Biochemist: The target is a putative universal stress family protein from Nitrososphaera, or perhaps one domain of it: MAKPILVPHDGTEMSDRALDKAIEFARVLKSEIIIVHIVDSRFVPPSATLGLISEKTTLENAKTQLIRILKTGAEIMLKDRIQKAREGGVSARFLLGVGSPAEEIVSIANAEKAEMIIIGSRQLKATKMITLGSIARRVSETASCPVMIIR

The starting binder is a nanobody: QVQLQESGGGLVQAGGSLRLSCAASGNTRYIYSMGWYRQAPGKERELVAGITDDGSTKYADSVKGRFTISRDNAKNTVYLQMNSLKPEDTAVYYCAVGPSVSVSSGLGWAYWGQGTQVTVSS

A model of the two together, with the target as the first chain:
């Protein structure tokens, strides 16, 4: 059974380019594609932003509901991309997590025994002095399987 | 990787009851929905029931009122209580789990069990 190709996706055009390339490879290799999105837990508002809520239980409920909303939006995007892969003749499924994106992507790649990770680059205004901890850079530094970065 | 352990199938007379169980183990942190599908000989696999981590459920019309889905989140286990069984319920029943935060058919299931046979005799 062929190992899956993991495709992190954040809804951007660069992620769509990565998915397009992954579809080409998956057709040839007869691999399944796993499309992954990670809700970055650092962007969940801190307690101070929700800060009129002083009760611990009420605060945790609000955080849970916000995460569910973000997951729901991500799921809509991911289902569209699964359909795109399936229309391209490739078997696909998605996973959706919460956490630090690069760490979660690598953890999923290991747990699913991915053949490779195909991930989009980011269009940033970067200076030479910004060694931006881009998700693609950190994934390529820490993954134990091949990583292909799509520009 | 997620492993699914199904149990509870078997042979039962029409009108009888069975309870299916499916326990998920491994990297279960991405499981939000759990459900049951079935496939009768010569037919396509169909959703029987699904349940989300917040308790929302969905049932096939053919089983509403007879089947009840439930889950134990602490054990990562989903159950299907099947009452008033009919011969047409005879099928292989598959546990499915996935990342969807709502019960939907088709695209939201990432892992599948190997299936358990349910046979309802007349």
């Amino acid at each position: 059974m062929a190992k899956p190709i993991l495709v992190p996706h954040d809804g951007t055009e660069m992620s769509d380019r990565a998915l397009d390339k992954a579809i080409e490879f998956a057709r040839v290799l007869k691999s399944e594609i796993i499309i992954v999105h990670i809700v970055d837990s650092r962007f969940v508002p801190p307690s101070a932003t929700l800060g009129l809520i002083s009760e611990k239980t009420t605060l945790e409920n609000a955080k849970t509901q916000l995460i569910r909303i973000l997951k729901t939006g991500a799921e809509i995007m991911l289902k569209d991309r699964i359909q795109k892969a399936r229309e391209g003749g490739v078997s696909a499924r998605f996973l959706l997590g919460v956490g630090s994106p690069a760490e979660e992507i690598v953890s999923i790649a290991n747990a699913e025994k991915a053949e490779m990770i195909i991930i989009g680059s980011r269009q940033l205004k970067a200076t030479k002095m910004i060694t931006l901890g881009s998700i693609a850079r950190r994934v390529s530094e820490t993954a134990s399987c091949p990583v292909m970065i799509i520009r | 990787q997620v492993q699914l352990q199904e149990s509870g199938g078997g042979l039962v007379q029409a009108g009888g009851s069975l309870r299916l169980s499916c326990a998920a183990s491994g990297n279960t942190r991405y499981i939000y929905s759990m459900g049951w599908y079935r496939q009768a000989p010569g037919k396509e696999r169909e959703l029987v029931a699904g349940i989300t981590d917040d308790g929302s459920t969905k049932y096939a019309d053919s089983v509403k009122g007879r089947f009840t889905i439930s889950r134990d989140n602490a054990k990562n286990t989903v159950y299907l209580q099947m009452n008033s069984l009919k011969p047409e319920d005879t099928a292989v029943y598959y546990c499915a789990v996935g990342p969807s935060v709502s019960v939907s058919s088709g695209l939201g299931w990432a892992y599948w069990g190997q299936g358990t046979q349910v046979t309802v005799s007349s």

Numbering is sequential along each chain, with no antibody scheme. Where does the nanobody sit?

Structural biologist: Its three CDR loops cover a target strand, Arg93 to Gly97, and helical residues from Arg68 to Ile82 and from Glu104 to Glu112. All the structures and binding effects here are computed, not measured.

Biochemist: The first candidate is Y111R, in CDR3, where the tyrosine hydrogen-bonds to the target's Glu112. Which way does predicted affinity shift?

Structural biologist: Sharply downward, with no reliable pose. Arginine could pair with glutamate, but it may be a poor substitute for the ring, or be repelled by the target's Arg93.

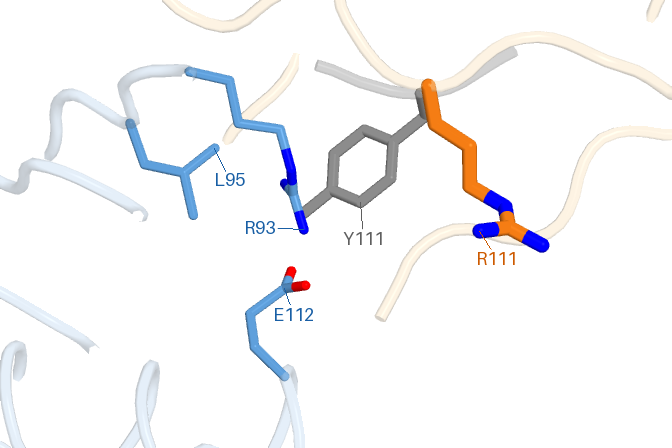
Y111R overlaid on the earlier pose near Arg93, Leu95 and Glu112, with the old side chain gray, the new one orange and target residues blue. Dashes in these pictures mark polar contacts in a single prediction; the discussion ignores those that don't recur across predictions.

Biochemist: Next come S104M and L107Y, in CDR3. The serine grazes the target's Lys79, and the leucine packs against Lys79, Ile82 and Gln83. What is the expected outcome?

Structural biologist: Probably much weaker binding, and the placement becomes uncertain. Either larger side chain might crowd the helix.

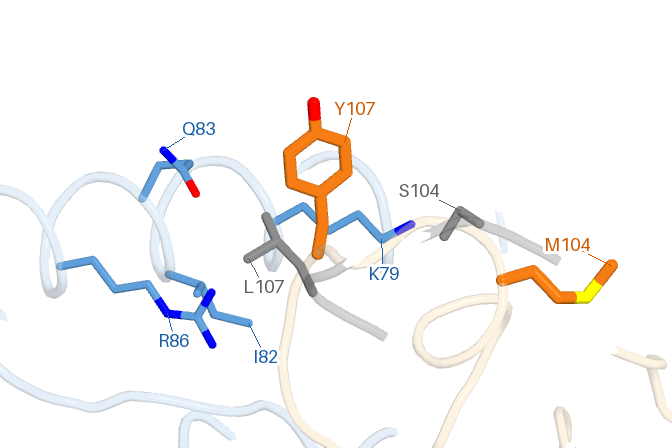
S104M and L107Y overlaid on the earlier pose near target Lys79, Ile82 and Gln83.

Biochemist: In CDR1, Tyr30 lies against the target's Gly97 and Ile108 and hydrogen-bonds to Glu104. Is Y30W a help or a liability?

Structural biologist: It's predicted to help, and it becomes the running best. Tryptophan keeps the Glu104 bond and rests on Ser107, Ile108 and Ala111, while the binder's Asn27 gains a hydrogen bond to the Ala111 backbone. The broader ring probably covers this helix face better.

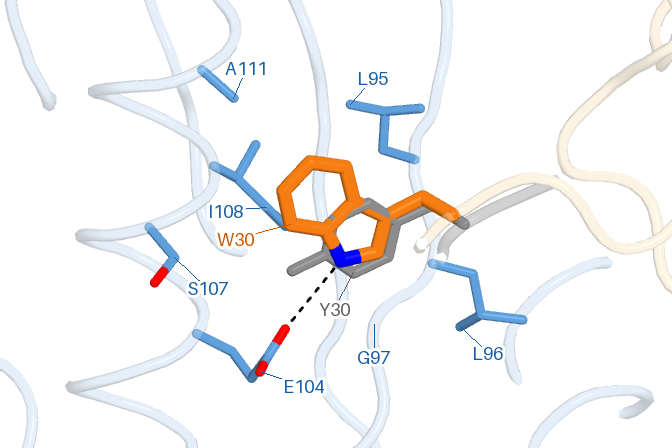
Y30W with target Glu104, Ser107, Ile108 and Ala111.

Biochemist: Ser100 in CDR3 hydrogen-bonds to the target's Glu75. Should S100W bind worse than the running best?

Structural biologist: Yes, far worse by prediction, with no convincing pose. Tryptophan removes the hydroxyl and may not fit there.

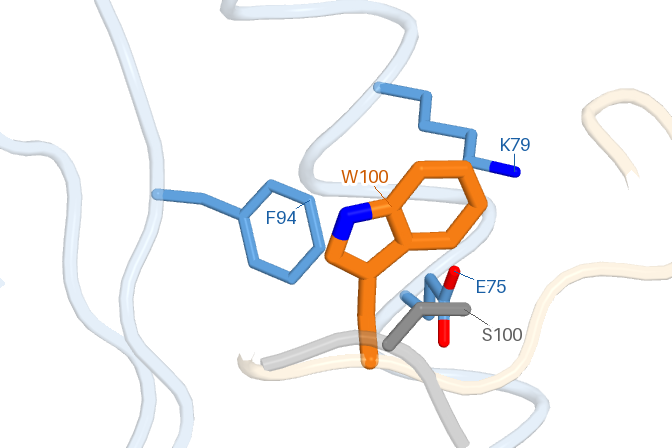
S100W overlaid on the earlier pose near target Glu75, Lys79 and Phe94.

Biochemist: Now W30Y with G106R. Trp30 has the helix contacts you described, and Gly106 in CDR3 has no lasting contact. Where does affinity go?

Structural biologist: It likely drops, so Trp30 and Gly106 stay. Tyr30 returns to its original contacts, and Arg106 finds no steady partner. Losing the broader ring fits the earlier result, though the arginine may contribute.

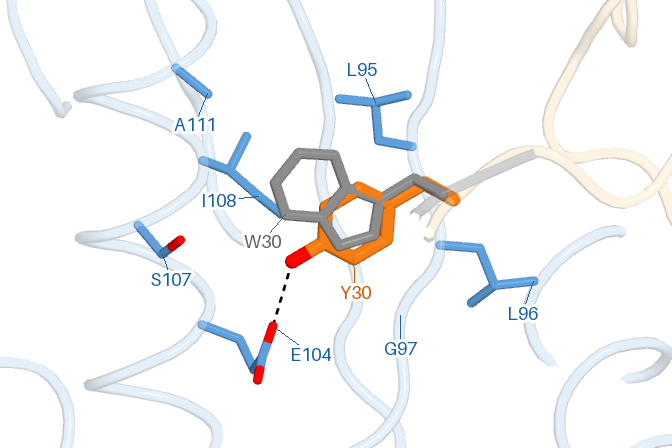
W30Y with target Gly97, Glu104, Ser107, Ile108 and Ala111.

Biochemist: What do you expect from S102N with A110D, both in CDR3? The serine only brushes the target's Glu75, and the alanine touches nothing consistently.

Structural biologist: Probably improved binding, and both are carried forward. Asn102 still just brushes Glu75, while Asp110 now lies against the target's Arg93. Charge complementarity is a plausible reason, but neither mutation is tested alone.

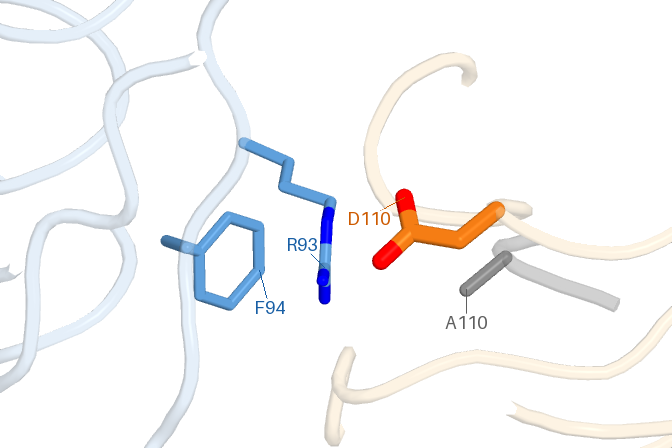
A110D with target Arg93 and Phe94.

Biochemist: Gly108 in CDR3 hardly reaches the target's Phe94. Does G108M help or hurt?

Structural biologist: It should help, and it joins the running best. Methionine packs against Lys79, Ile82 and Phe94, probably filling a nonpolar gap between helix and strand. Its neighbors gain too: Val101 reaches the target's Leu96, and Asn102 and Gly106 make backbone hydrogen bonds to Glu75 and Lys79, respectively.

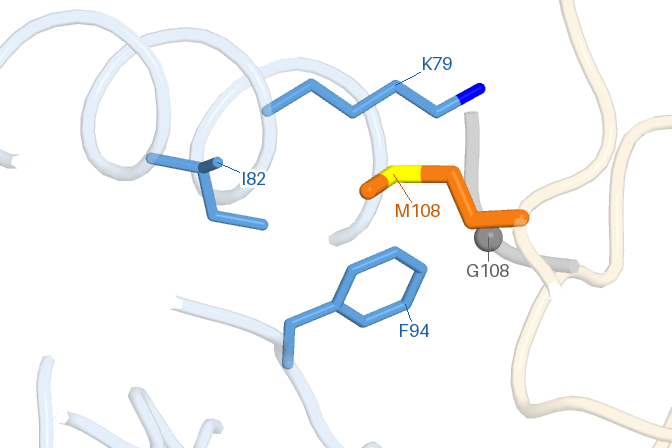
G108M with target Lys79, Ile82 and Phe94.

Biochemist: Asp54 in CDR2 rests against the target's Arg68 and forms a salt bridge with it. Would D54Q bind worse?

Structural biologist: Yes, much worse in the model, which finds no trustworthy pose. Glutamine is polar but neutral, so the missing charge is the likely cause.

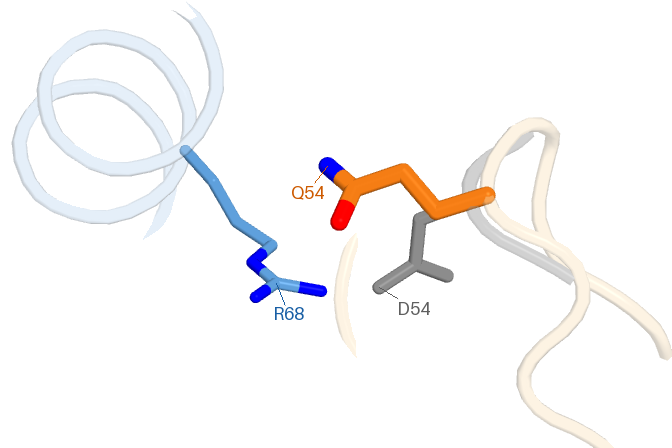
D54Q overlaid on the earlier pose near target Arg68.

Biochemist: Take P99L with D110S, in CDR3. The proline sits on the target's Phe94 and Leu95, and Asp110 now forms a salt bridge with Arg93. Which direction?

Structural biologist: Steeply down in predicted affinity, with the pose unresolved. Leucine may loosen a loop that proline stiffens, and serine removes the charge. Either could be responsible.

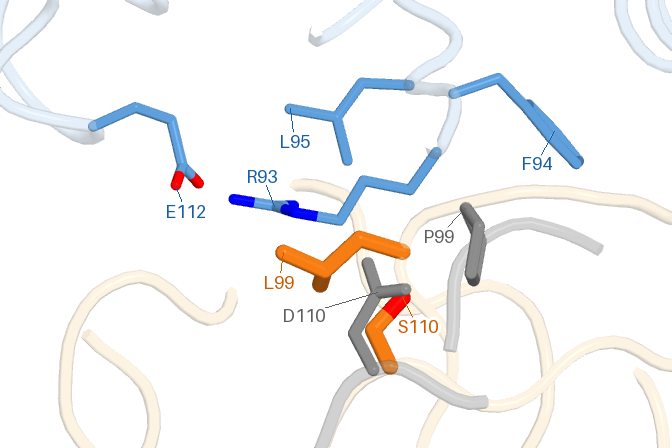
P99L and D110S overlaid on the earlier pose near target Arg93, Phe94 and Leu95.

Biochemist: What about S100T with S105R? Ser100 bonds to the target's Glu75, and Ser105, also in CDR3, skims Lys79.

Structural biologist: Probably greatly diminished binding, without a dependable pose. Threonine keeps a hydroxyl, so if position 100 is responsible, crowding would fit both this and the tryptophan result. Arg105 could also be repelled by Lys79.

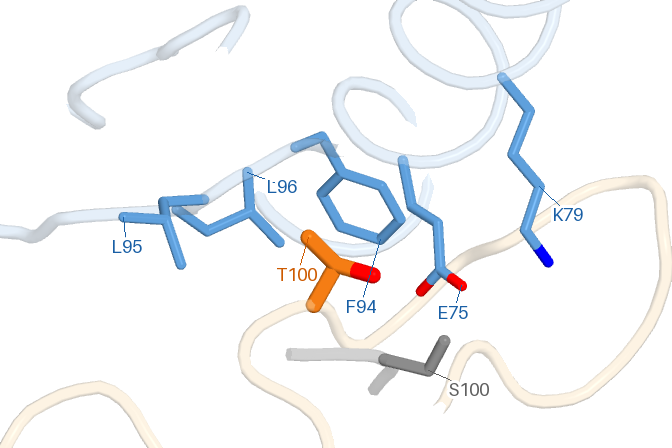
S100T overlaid on the earlier pose near target Glu75, Phe94 and Leu96.

Biochemist: Then D110R with Y111H. The aspartate pairs with the target's Arg93, while the tyrosine now scarcely touches Glu112. Asset or liability?

Structural biologist: A severe predicted liability, and the pose is uncertain. Arg110 would face a like charge, though histidine may share the blame, since replacing Tyr111 alone was also costly.

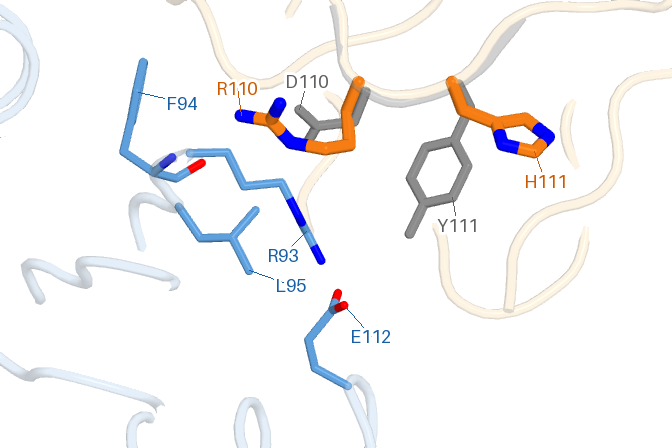
D110R and Y111H overlaid on the earlier pose near target Arg93 and Glu112.

Biochemist: Arg29 in CDR1 forms a salt bridge with the target's Glu104. Should R29Y fall below the running best?

Structural biologist: Yes, it should bind far worse, and no clear pose emerges. Tyrosine cannot supply the positive charge that this glutamate seems to favor.

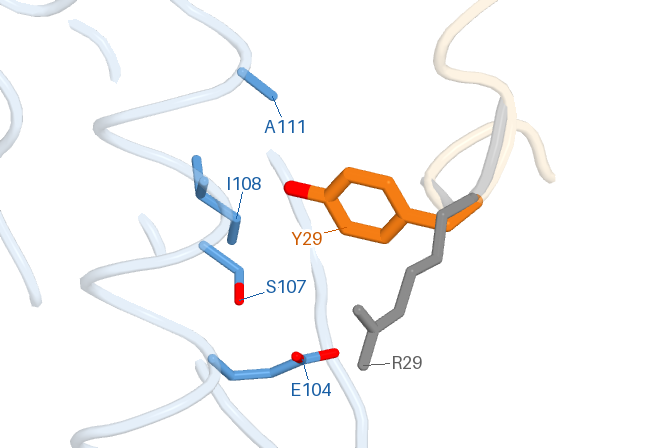
R29Y overlaid on the earlier pose near target Glu104, Ser107 and Ile108.

Biochemist: Trp30 currently packs against the target's Ser107, Ile108 and Ala111. How does W30N shift affinity?

Structural biologist: Likely downward. Asn30 hydrogen-bonds to the target's Leu96 backbone, the binder's Arg29 bonds to Ser107, and Asn102 touches Thr72. But the ring's packing disappears, along with the bond from Asn27 to Ala111. The new contacts apparently cannot make up for that coverage.

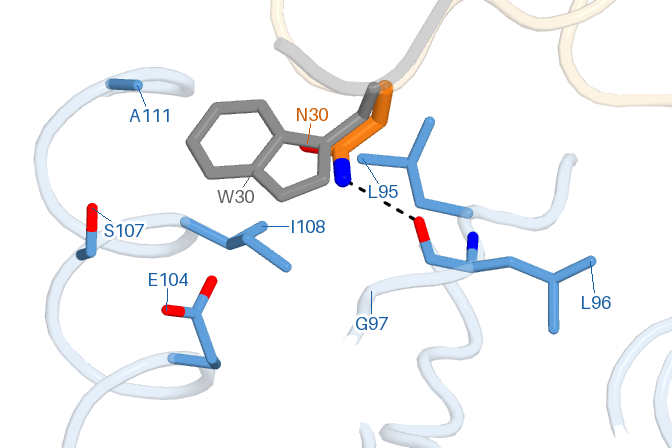
W30N with target Leu96, Ser107, Ile108 and Ala111.

Biochemist: Asn102 makes a backbone hydrogen bond to the target's Glu75. What is expected of N102Y?

Structural biologist: Probably much poorer binding, with no secure placement. A backbone bond could survive a side-chain swap, so the contact alone doesn't explain it. The ring may disturb the loop.

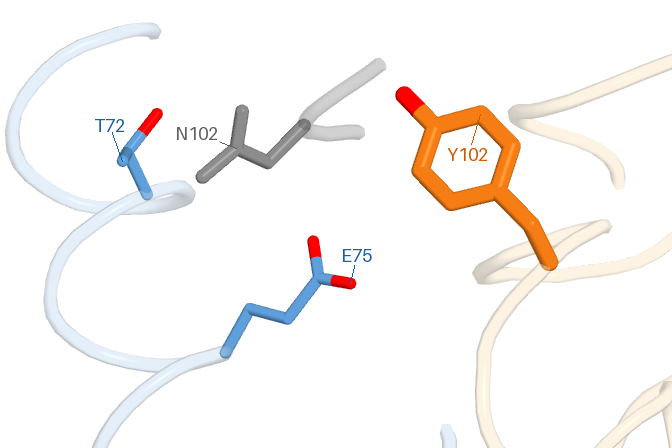
N102Y overlaid on the earlier pose near target Thr72 and Glu75.

Biochemist: Val101 in CDR3 nestles against the target's Lys71, Glu75 and Leu96, with a backbone hydrogen bond to Glu75. Is V101R a gain or a liability?

Structural biologist: A large liability in the prediction, with no settled pose. A long cation probably suits neither this snug spot nor the neighboring Lys71.

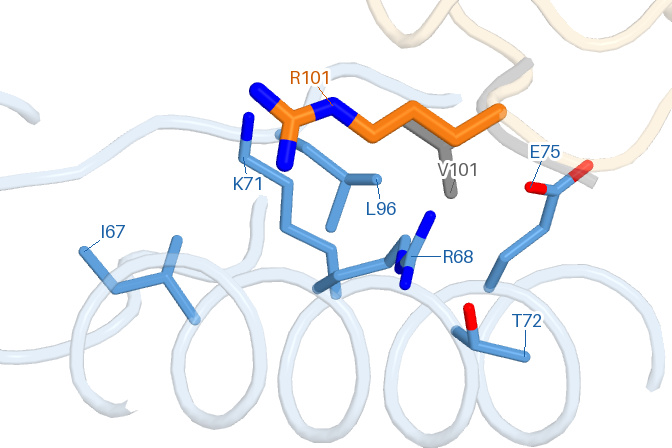
V101R overlaid on the earlier pose near target Lys71, Glu75 and Leu96.

Biochemist: Tyr32 in CDR1 lies on the target's Leu96 and hydrogen-bonds to its backbone. Should Y32D bind worse?

Structural biologist: Yes, it's expected to bind far worse, and it lacks a reliable pose. Aspartate is probably too short to reach that backbone, and it puts a charge beside a leucine.

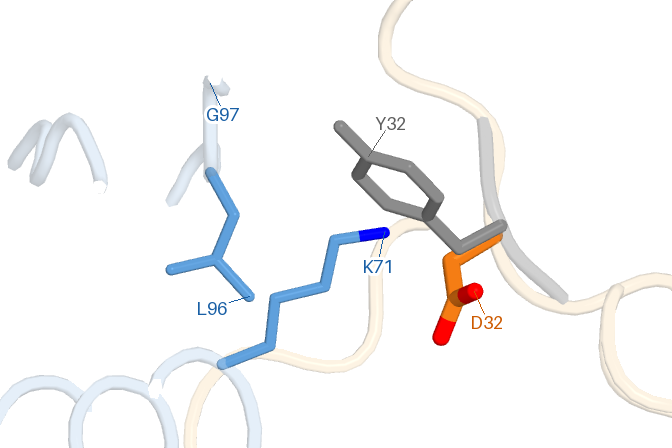
Y32D overlaid on the earlier pose near target Lys71, Leu96 and Gly97.

Biochemist: Consider D53N with D54S, in CDR2. Asp53 now forms a salt bridge with the target's Lys71, and Asp54 with Arg68. Which way does affinity move?

Structural biologist: It likely falls a long way, with the pose left in doubt. Both negative charges vanish opposite a basic patch. That agrees with D54Q, but leaves the separate role of Asp53 open.

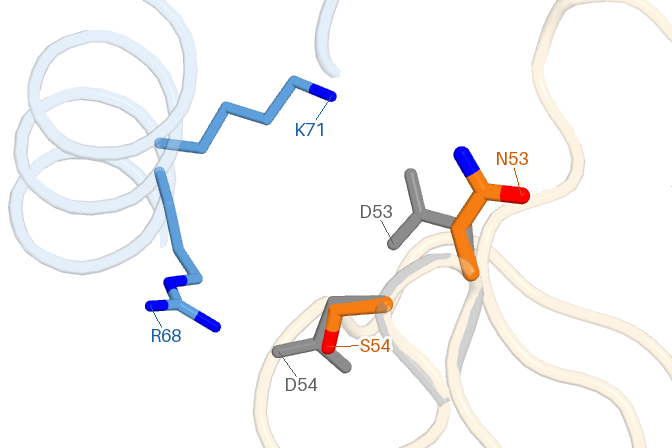
D53N and D54S overlaid on the earlier pose near target Arg68 and Lys71.

Biochemist: Which design comes out best overall?

Structural biologist: The one carrying Y30W, S102N, G108M and A110D. It has a confidently modelled interface and is predicted to bind far better than the start: QVQLQESGGGLVQAGGSLRLSCAASGNTRWIYSMGWYRQAPGKERELVAGITDDGSTKYADSVKGRFTISRDNAKNTVYLQMNSLKPEDTAVYYCAVGPSVNVSSGLMWDYWGQGTQVTVSS

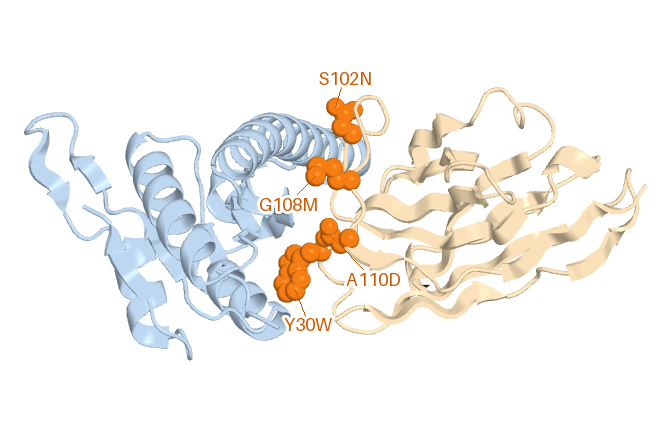
The final complex, with the target pale blue, the binder pale orange and side chains that differ from the start as orange spheres.

Biochemist: So what does this target want from a binder?

Structural biologist: The predictions favor well-fitted nonpolar packing. On the binder, that means tryptophan at 30 over the target's Ile108 and Ala111, tyrosine at 32 and compact valine at 101 against Leu96, and methionine at 108 beside Ile82 and Phe94.

They also favor complementary charges: arginine at 29 for the target's Glu104 and aspartate at 54 for Arg68. Aspartates at 53 and 110, facing Lys71 and Arg93, and proline at 99 look worth keeping, though they are only changed in pairs.

Near the target's Glu75, they favor small polar residues, serine at 100 and asparagine at 102. Avoid bulky side chains at binder positions 100 to 102, shrinking the rings at 30 and 32, swapping Tyr111 for arginine, or removing the charges that form salt bridges.